The surface in question, on a spermidine acetyltransferase from Bacillota, is a stretch of beta strands and the loops around them. The strands carry leucine, valine and tryptophan side chains, and the loops are rich in aspartate and glutamate. The binder is an 85-residue miniprotein.

Target sequence: MITLRTISYNDFFECIQLEPFEHQKQFVASNLYSLAEAYIASANGDFVPMPYGIYAGEDMVGFIMLAYDPADPDDGDDESVYKICRLMLDKRYQGRGYARKAVEQALALIRSFPYGEAGLVVLSYKPTNDRARRLFSSLGFQETGEMNDDEVWAVLEL

Starting binder: MTFLERLRELLAELVERYGVPRGRPVLVKVTTPSGAFTPTVKVNPDGTVRVSGNPALDRATDADAARITLELRRVRLSDDRARRR

A model of the two together, with the target as the first chain:
């Protein structure tokens, strides 16, 4: 029922109109900003952005952006990694288990290694974001125990 | 020797062998008979190593201290792309 779809010109405008609750805006960038960042990452070759609309049936209910960060071939110690960079649901669609199902779909996609193999999925969230902490813990992510400025890192082995 | 003391000893050897920069956090997968966990490791300015808190550290046994396998996981955790900009 929950599916992830690439964002096309047909649904771009709808995507950038999605909004979380006001108090949640401190935890996630706007979708417009995230799509702009994805463009820049692609243009500069920084990482492979993987933005998706989250659909419940035919309704776009949220946005998720993944990334593939390939190892630097000139750095023999560097590892490729997948990341979950952004996750939001529109305020109209929260409290229905959709975020969990969206991440399950994202992990299934990542495990197909669409841009290359990797051993880990990583993400971060603000330590005050209790919903994110509970969600990702329930999916098997483990906090690494380090904070980088204002966010806690968590990892999942693939 | 305690589990944590042994782990720090092995991590010091690992970070020196692979030239881990001071102040940069890295992930290290730690495998013991009791299981595996992946803490963050930092090299302090004085060259000693710091291991992030993890419940597995408190549950470790003498058998775990005798059989520690380390795997450096050099993934970029921060979004600082300065070397790519």
């Amino acid at each position: 029922m929950i599916t992830l779809r690439t964002i096309s010109y047909n649904d771009f405008f709808e995507c950038i109109q999605l909004e979380p609750f006001e108090h949640q805006k401190q935890f996630v960038a706007s979708n417009l900003y995230s799509l702009a960042e994805a463009y820049i990452a692609s243009a500069n070759g920084d990482f492979v952005p993987m933005p998706y609309g989250i659909y419940a049936g035919e309704d776009m209910v949220g946005f998720i952006m993944l990334a593939y960060d390939p190892a630097d071939p000139d750095d023999g110690d560097d590892e490729s990694v997948y990341k979950i960079c952004r996750l939001m649901l529109d305020k109209r669609y929260q409290g229905r288990g959709y975020a969990r199902k969206a991440v399950e779909q994202a992990l299934a996609l990542i495990r197909s290694f669409p841009y290359g193999e990797a051993g880990l999925v990583v993400l971060s969230y603000k330590p005050t974001n209790d919903r994110a902490r509970r969600l990702f813990s329930s999916l098997g992510f483990q906090e690494t125990g380090e904070m980088n400025d204002d966010e806690v890192w968590a990892v999942l082995e693939l | 020797m305690t589990f944590l003391e042994r782990l720090r000893e092995l991590l010091a050897e690992l970070v020196e062998r692979y030239g881990v920069p001071r102040g940069r956090p890295v992930l290290v997968k730690v495998t013991t008979p009791s299981g595996a966990f992946t803490p963050t490791v930092k090299v302090n300015p004085d060259g000693t190593v710091r291991v992030s808190g993890n419940p597995a550290l408190d549950r470790a046994t003498d058998a775990d201290a005798a059989r520690i396998t380390l795997e450096l996981r050099r993934v970029r955790l921060s979004d600082d792309r300065a070397r790519r900009r």

All structures here are computed, and every effect on binding is judged from those models rather than measured. Each round makes replacements in the template, meaning the best design so far. The first template is the starting binder, which has no reliably modelled position on the target.

Round 1 makes two replacements in the binder's loop regions, Val75His and Arg81Asn. The variant's predicted binding is weaker than the template's. Neither design docks convincingly, so there are no trustworthy contacts to explain the difference, and the template stays.

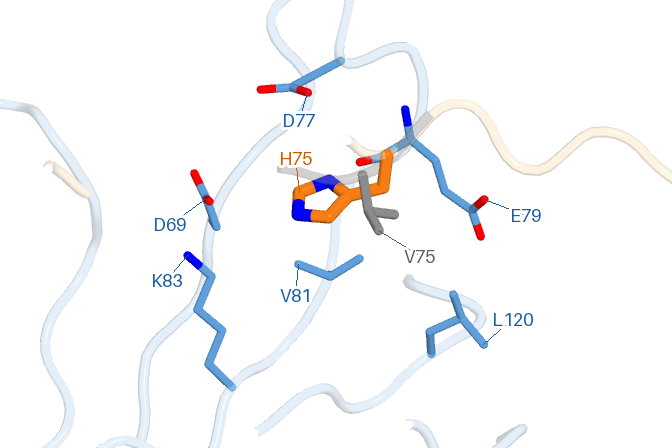
Val75His among target residues Asp69, Asp77, Glu79, Val81, Lys83 and Leu120, with the old side chain in gray, the new one in orange and the target's residues in blue. Each close-up shows one of several predicted models, with close polar atoms joined by dashes; the description keeps to bonds found in a majority of the models.

Round 2 pairs Ser52Thr, in a loop, with Arg73Leu, in the fifth strand. In silico, affinity declines relative to the template. The pair adds a methyl group and removes a positive charge, but with the binder's placement still uncertain, neither can be blamed.

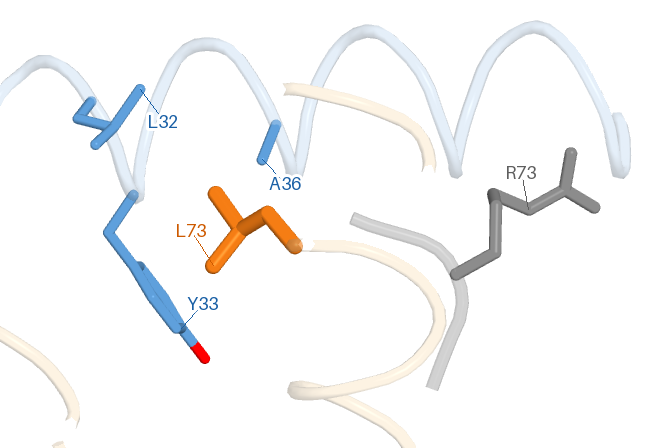
Arg73Leu near target Leu32, Tyr33 and Ala36, with the old binder superposed on the new pose.

Round 3 tries Arg76Met in a loop. All told, the variant is expected to bind more weakly. A charged side chain becomes a neutral one, but the models offer no dependable interface in which to interpret that.

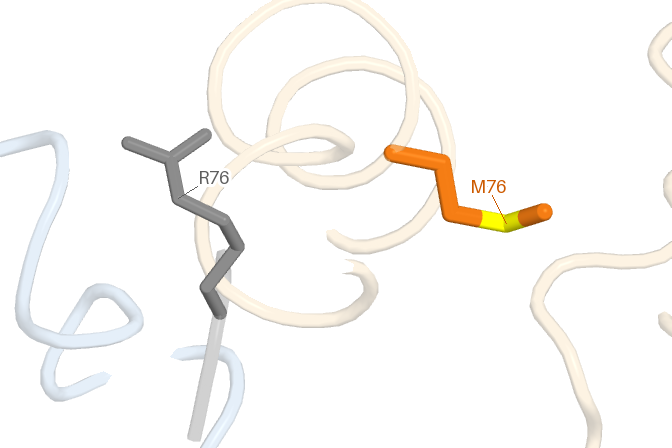
Arg76Met, with the old binder superposed on the new pose and no target residue near enough to draw.

Round 4 combines Arg73Gln in the fifth strand with Arg83Tyr in the tail. For predicted binding, this is a step backward. Two positive charges go, which might matter beside acidic loops, though the binder still has no settled position.

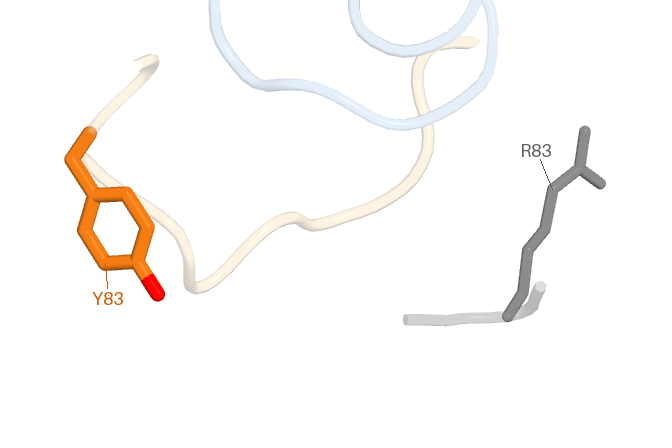
Arg83Tyr, with the old binder overlaid on the new pose and no target residue in range.

Round 5 makes the loop replacement Thr38Trp. Modelled binding is far stronger than the template's. The binder now docks convincingly, with Trp38 lying against the target's Leu120, Gln142, Val155 and Glu157. Tryptophan's broad ring can cover nonpolar surface that a small threonine cannot, and it probably anchors the whole interface. This variant becomes the template.

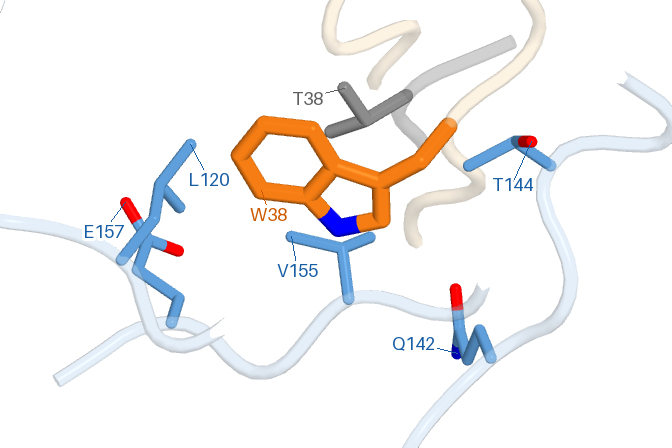
Thr38Trp with target Leu120, Gln142, Thr144, Val155 and Glu157.

Round 6 changes two loop neighbors, Ser52Thr and Gly53Asp. Computed affinity improves over the template. Like the serine before it, Thr52 hydrogen-bonds to the backbone of target Thr144 and rests against Gly145, while position 53 only grazes those two residues in either form. Elsewhere, binder Arg81 loses a salt bridge to target Asp69. These contacts don't explain the gain, and neither replacement can claim it alone. Both are carried forward.

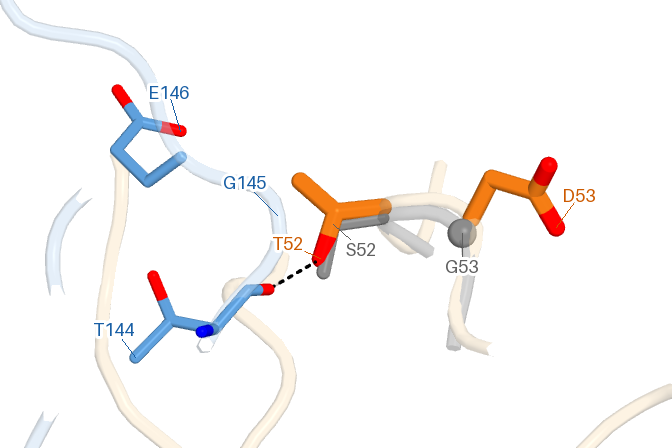
Ser52Thr and Gly53Asp beside target Thr144, Gly145 and Glu146.

Round 7 tests Arg76Asp. Overall, the variant is predicted to bind more weakly. Arg76 hydrogen-bonds to the backbone of target Pro70, whereas the short aspartate finds no lasting partner. The binder's Pro25 and Thr40 also lose touch with target Glu146, and its Val75 with Leu120. A negative charge probably sits poorly by this acidic stretch of the target.

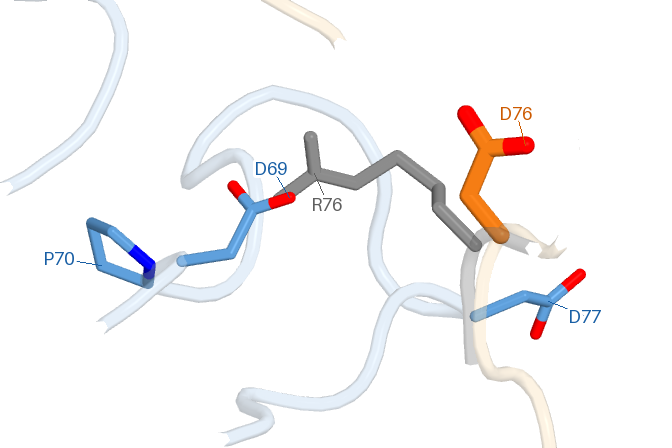
Arg76Asp near target Asp69, Pro70 and Asp77.

Round 8 puts Ser78Asp in the same loop. In terms of modelled binding, it is neither a gain nor a loss. A backbone hydrogen bond to target Lys83 goes, and the new carboxylate lies near the like-charged Asp69. Binder Arg81, however, recovers its salt bridge to Asp69, so the effects may cancel. The template keeps its serine.

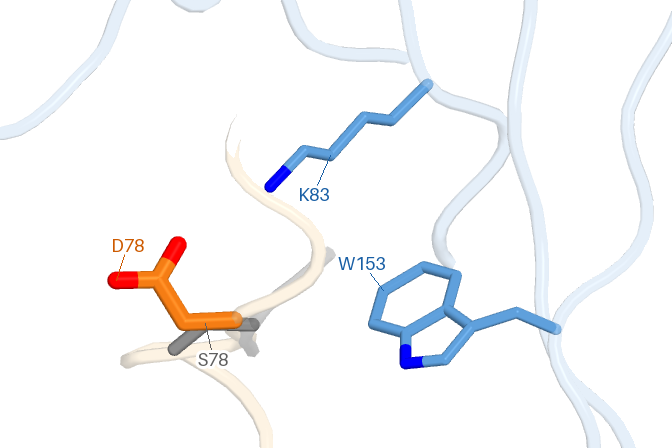
Ser78Asp with target Lys83 and Trp153.

Round 9 tries Arg76Glu. Predicted binding is weaker than the template's. The glutamate's backbone hydrogen-bonds to target Lys83, but the bond to Pro70 is gone and its charge sits close to target Asp77. With both acids faring poorly, the trouble seems to be charge more than reach.

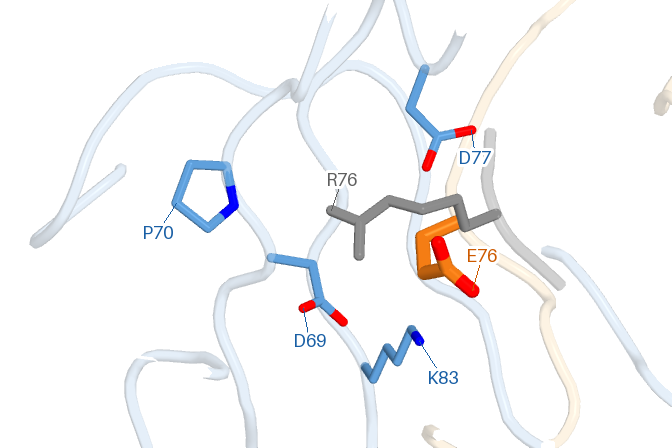
Arg76Glu with target Asp69, Pro70, Asp77 and Lys83.

Round 10 makes Leu27Met in the first strand. In silico, affinity falls below the template's. Methionine keeps leucine's contact with target Thr144 and also reaches Val155. Meanwhile, binder Thr40 trades its hydrogen bond to Glu146 for bonds to Thr144, and binder Val75 leaves Leu120. The longer, more flexible side chain may disturb the fit around it by more than its extra contact is worth.

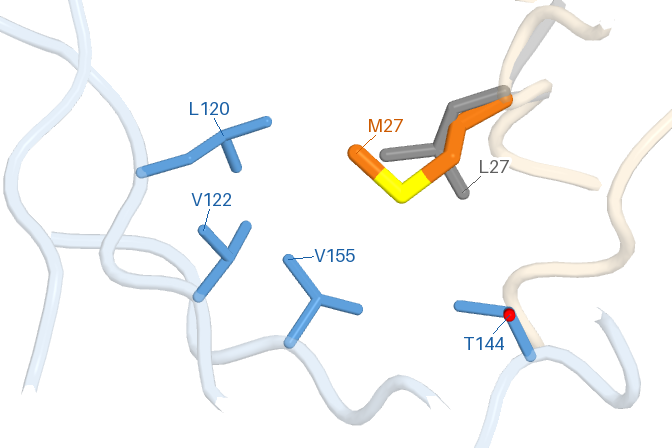
Leu27Met among target Leu120, Val122, Thr144 and Val155.

Round 11 combines two strand replacements, Leu27Ile and Arg73Asn. Taken together, they are expected to weaken binding greatly. Arg73 forms salt bridges with target Glu79 and Glu157 while leaning on Leu120, and asparagine keeps only the Leu120 contact. Ile27 touches Leu120 instead of Thr144, and binder Trp38 loses its own hold on Leu120. A new salt bridge from binder Arg24 to target Asp75 does not make up for this, though the damage can't be divided between the two replacements.

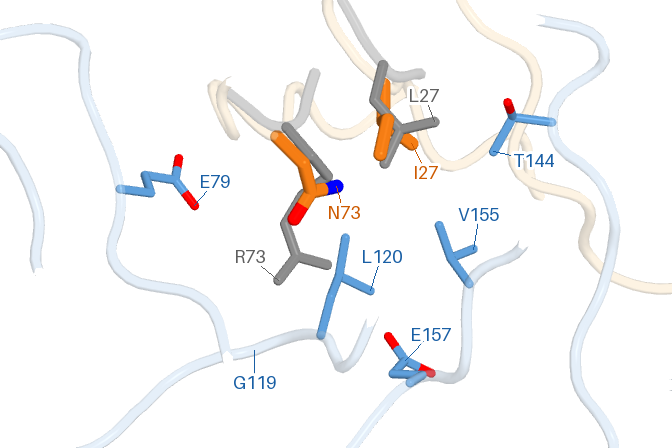
Leu27Ile and Arg73Asn with target Glu79, Gly119, Leu120, Thr144, Val155 and Glu157.

Round 12 revisits Arg76Met, this time in the current template. For predicted binding, it is a large step backward. The bond to target Pro70 disappears, and the binder as a whole no longer docks reliably. Methionine is long but uncharged, so avoiding repulsion is evidently not enough. The position appears to need arginine's positive, hydrogen-bonding tip.

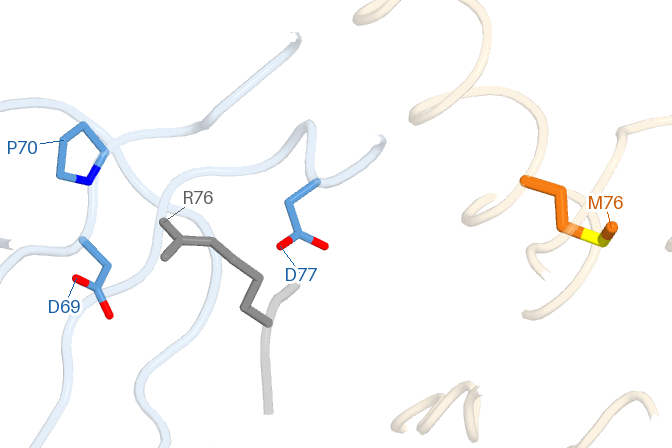
Arg76Met by target Asp69, Pro70 and Asp77, with the variant superposed on the template's pose.

Round 13 tests the loop replacement Thr52Ile. Modelled binding is weaker than the template's. Isoleucine still rests on target Gly145, but it has no hydroxyl to bond with the Thr144 backbone. Binder Thr40 and Asn54 pick up hydrogen bonds to Thr144, while binder Val75 slips off Leu120. The hydroxyl that serine and threonine share is probably what suits this spot.

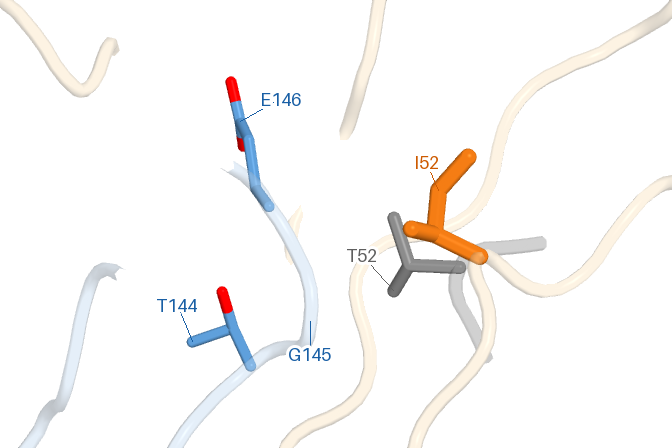
Thr52Ile beside target Thr144, Gly145 and Glu146.

Round 14 pairs Lys29Asn, in the first strand, with the loop reversion Trp38Thr. Computed affinity drops far below the template's. Lys29 had supplied a salt bridge to target Glu157, and Trp38 its broad packing plus a hydrogen bond to Gln142. Without them, the binder's position becomes uncertain again. That fits the anchoring role suggested by round 5, although the lysine's share is not isolated.

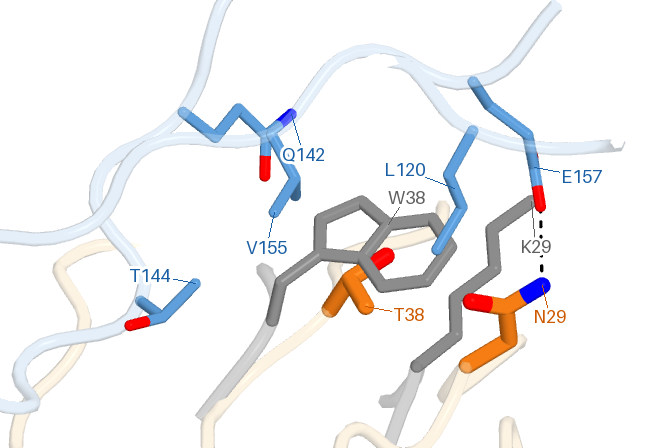
Trp38Thr and Lys29Asn with target Leu120, Gln142, Thr144, Val155 and Glu157.

Round 15 makes Arg73Gln by itself. All told, the variant is predicted to bind much more weakly. Neutral glutamine forms neither salt bridge, to target Glu79 or Glu157, and only brushes Leu120. Binder Val75 also loses contact with Glu79. This points to a need for a long, positive side chain between the two glutamates, and suggests that losing Arg73 could account for much of the drop in round 11.

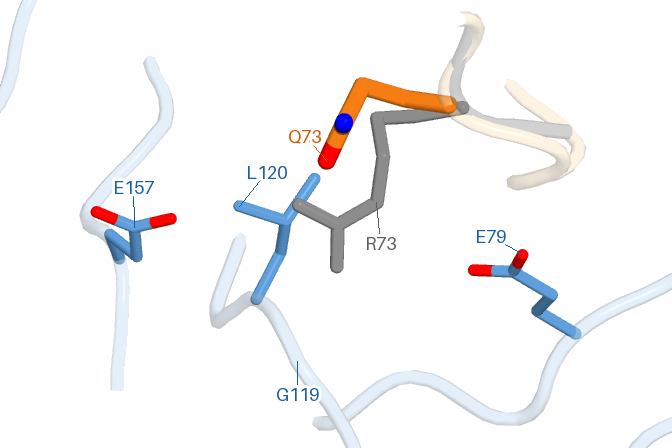
Arg73Gln with target Glu79, Gly119, Leu120 and Glu157.

Round 16 tries the loop replacement Leu77Glu. In terms of modelled binding, it is a major setback. Leucine nestles against target Val122, Glu146 and Trp153. Glutamate still touches Trp153 and bonds to it through the backbone, but gives up Val122 and brings its charge close to Glu146. The binder shifts, and its Pro25 and Thr40 lose Glu146. A largely nonpolar site edged by an acid is likely a poor home for a carboxylate.

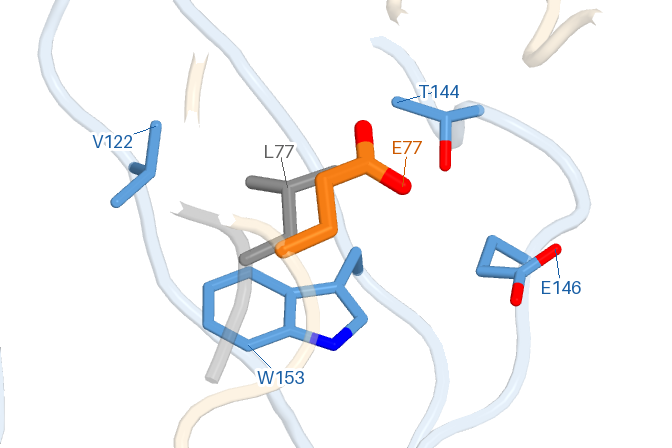
Leu77Glu among target Val122, Thr144, Glu146 and Trp153.

Round 17 makes Leu57Tyr in the second helix. Predicted binding is stronger than the template's. Neither side chain has a lasting contact with the target, so the effect is presumably indirect. Binder Arg76 swaps its Pro70 bond for a salt bridge to Asp72, binder Arg74 pairs backbone to backbone with Asp78, and binder Leu27 reaches Val155. Binder Glu71 also no longer sits near the like-charged Glu157. How tyrosine brings this about is unclear, but the variant becomes the template.

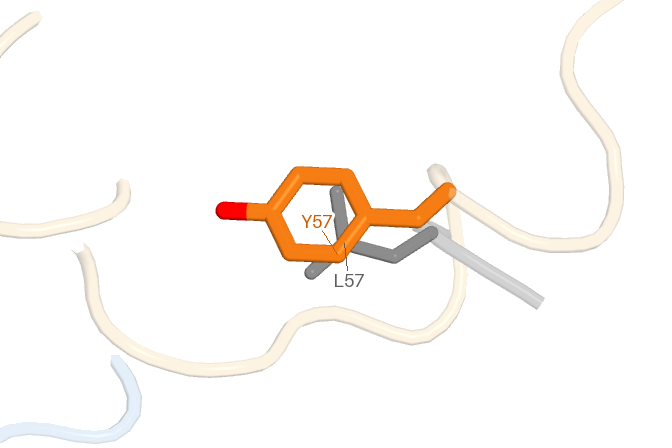
Leu57Tyr, with no target residue close enough to draw.

Round 18 tests Asp80Asn in the tail. In silico, affinity is on par with the template. The aspartate has no steady partner, and the neutral asparagine comes to rest against target Phe47. That added contact seems to count for little, and the template stays.

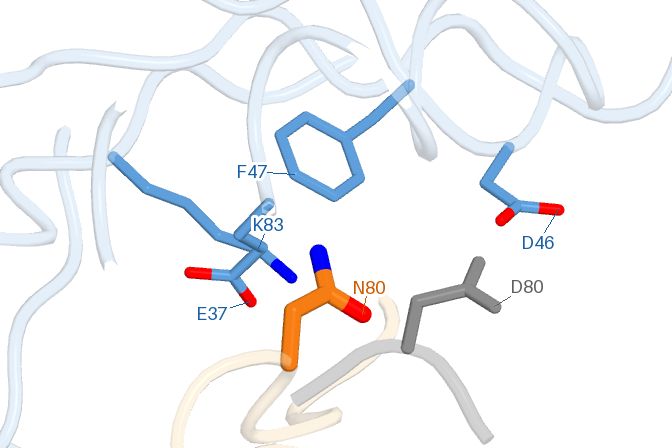
Asp80Asn near target Glu37, Asp46, Phe47 and Lys83.

The best design overall is the one from round 17, carrying Thr38Trp, Ser52Thr, Gly53Asp and Leu57Tyr. It has a confidently modelled interface and is predicted to bind far better than the starting binder.

Final binder: MTFLERLRELLAELVERYGVPRGRPVLVKVTTPSGAFWPTVKVNPDGTVRVTDNPAYDRATDADAARITLELRRVRLSDDRARRR

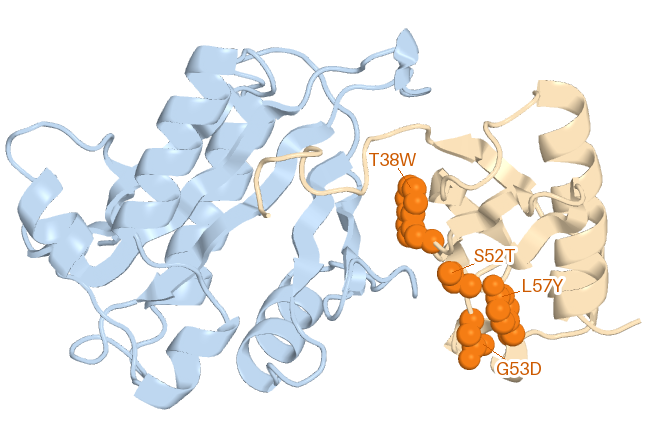
The whole final complex, with the target in pale blue, the binder in pale orange and the side chains that differ from the start as orange spheres.

For this target, the predictions favor nonpolar anchors on the strands and positive charges facing the acids around them. The anchors are a large aromatic at binder position 38, covering target Leu120 and Val155, and a leucine at 77, against Val122 and Trp153. Arginine is favored at 73, bridging target Glu79 and Glu157, and at 76, where the final model pairs it with Asp69, Asp72, Asp75 and Asp77. Binder Lys29 adds a salt bridge to Glu157, though it is never tested alone.

In supporting roles, the models prefer a small hydroxyl side chain at binder position 52 for the target's Thr144 backbone, leucine over methionine at 27, and tyrosine over leucine at 57, away from the interface. Positions 78 and 80 tolerate the one replacement tried at each. What the predictions disfavor is neutralizing Arg73 or Arg76, placing an acid at 76 or 77, and giving up the tryptophan anchor.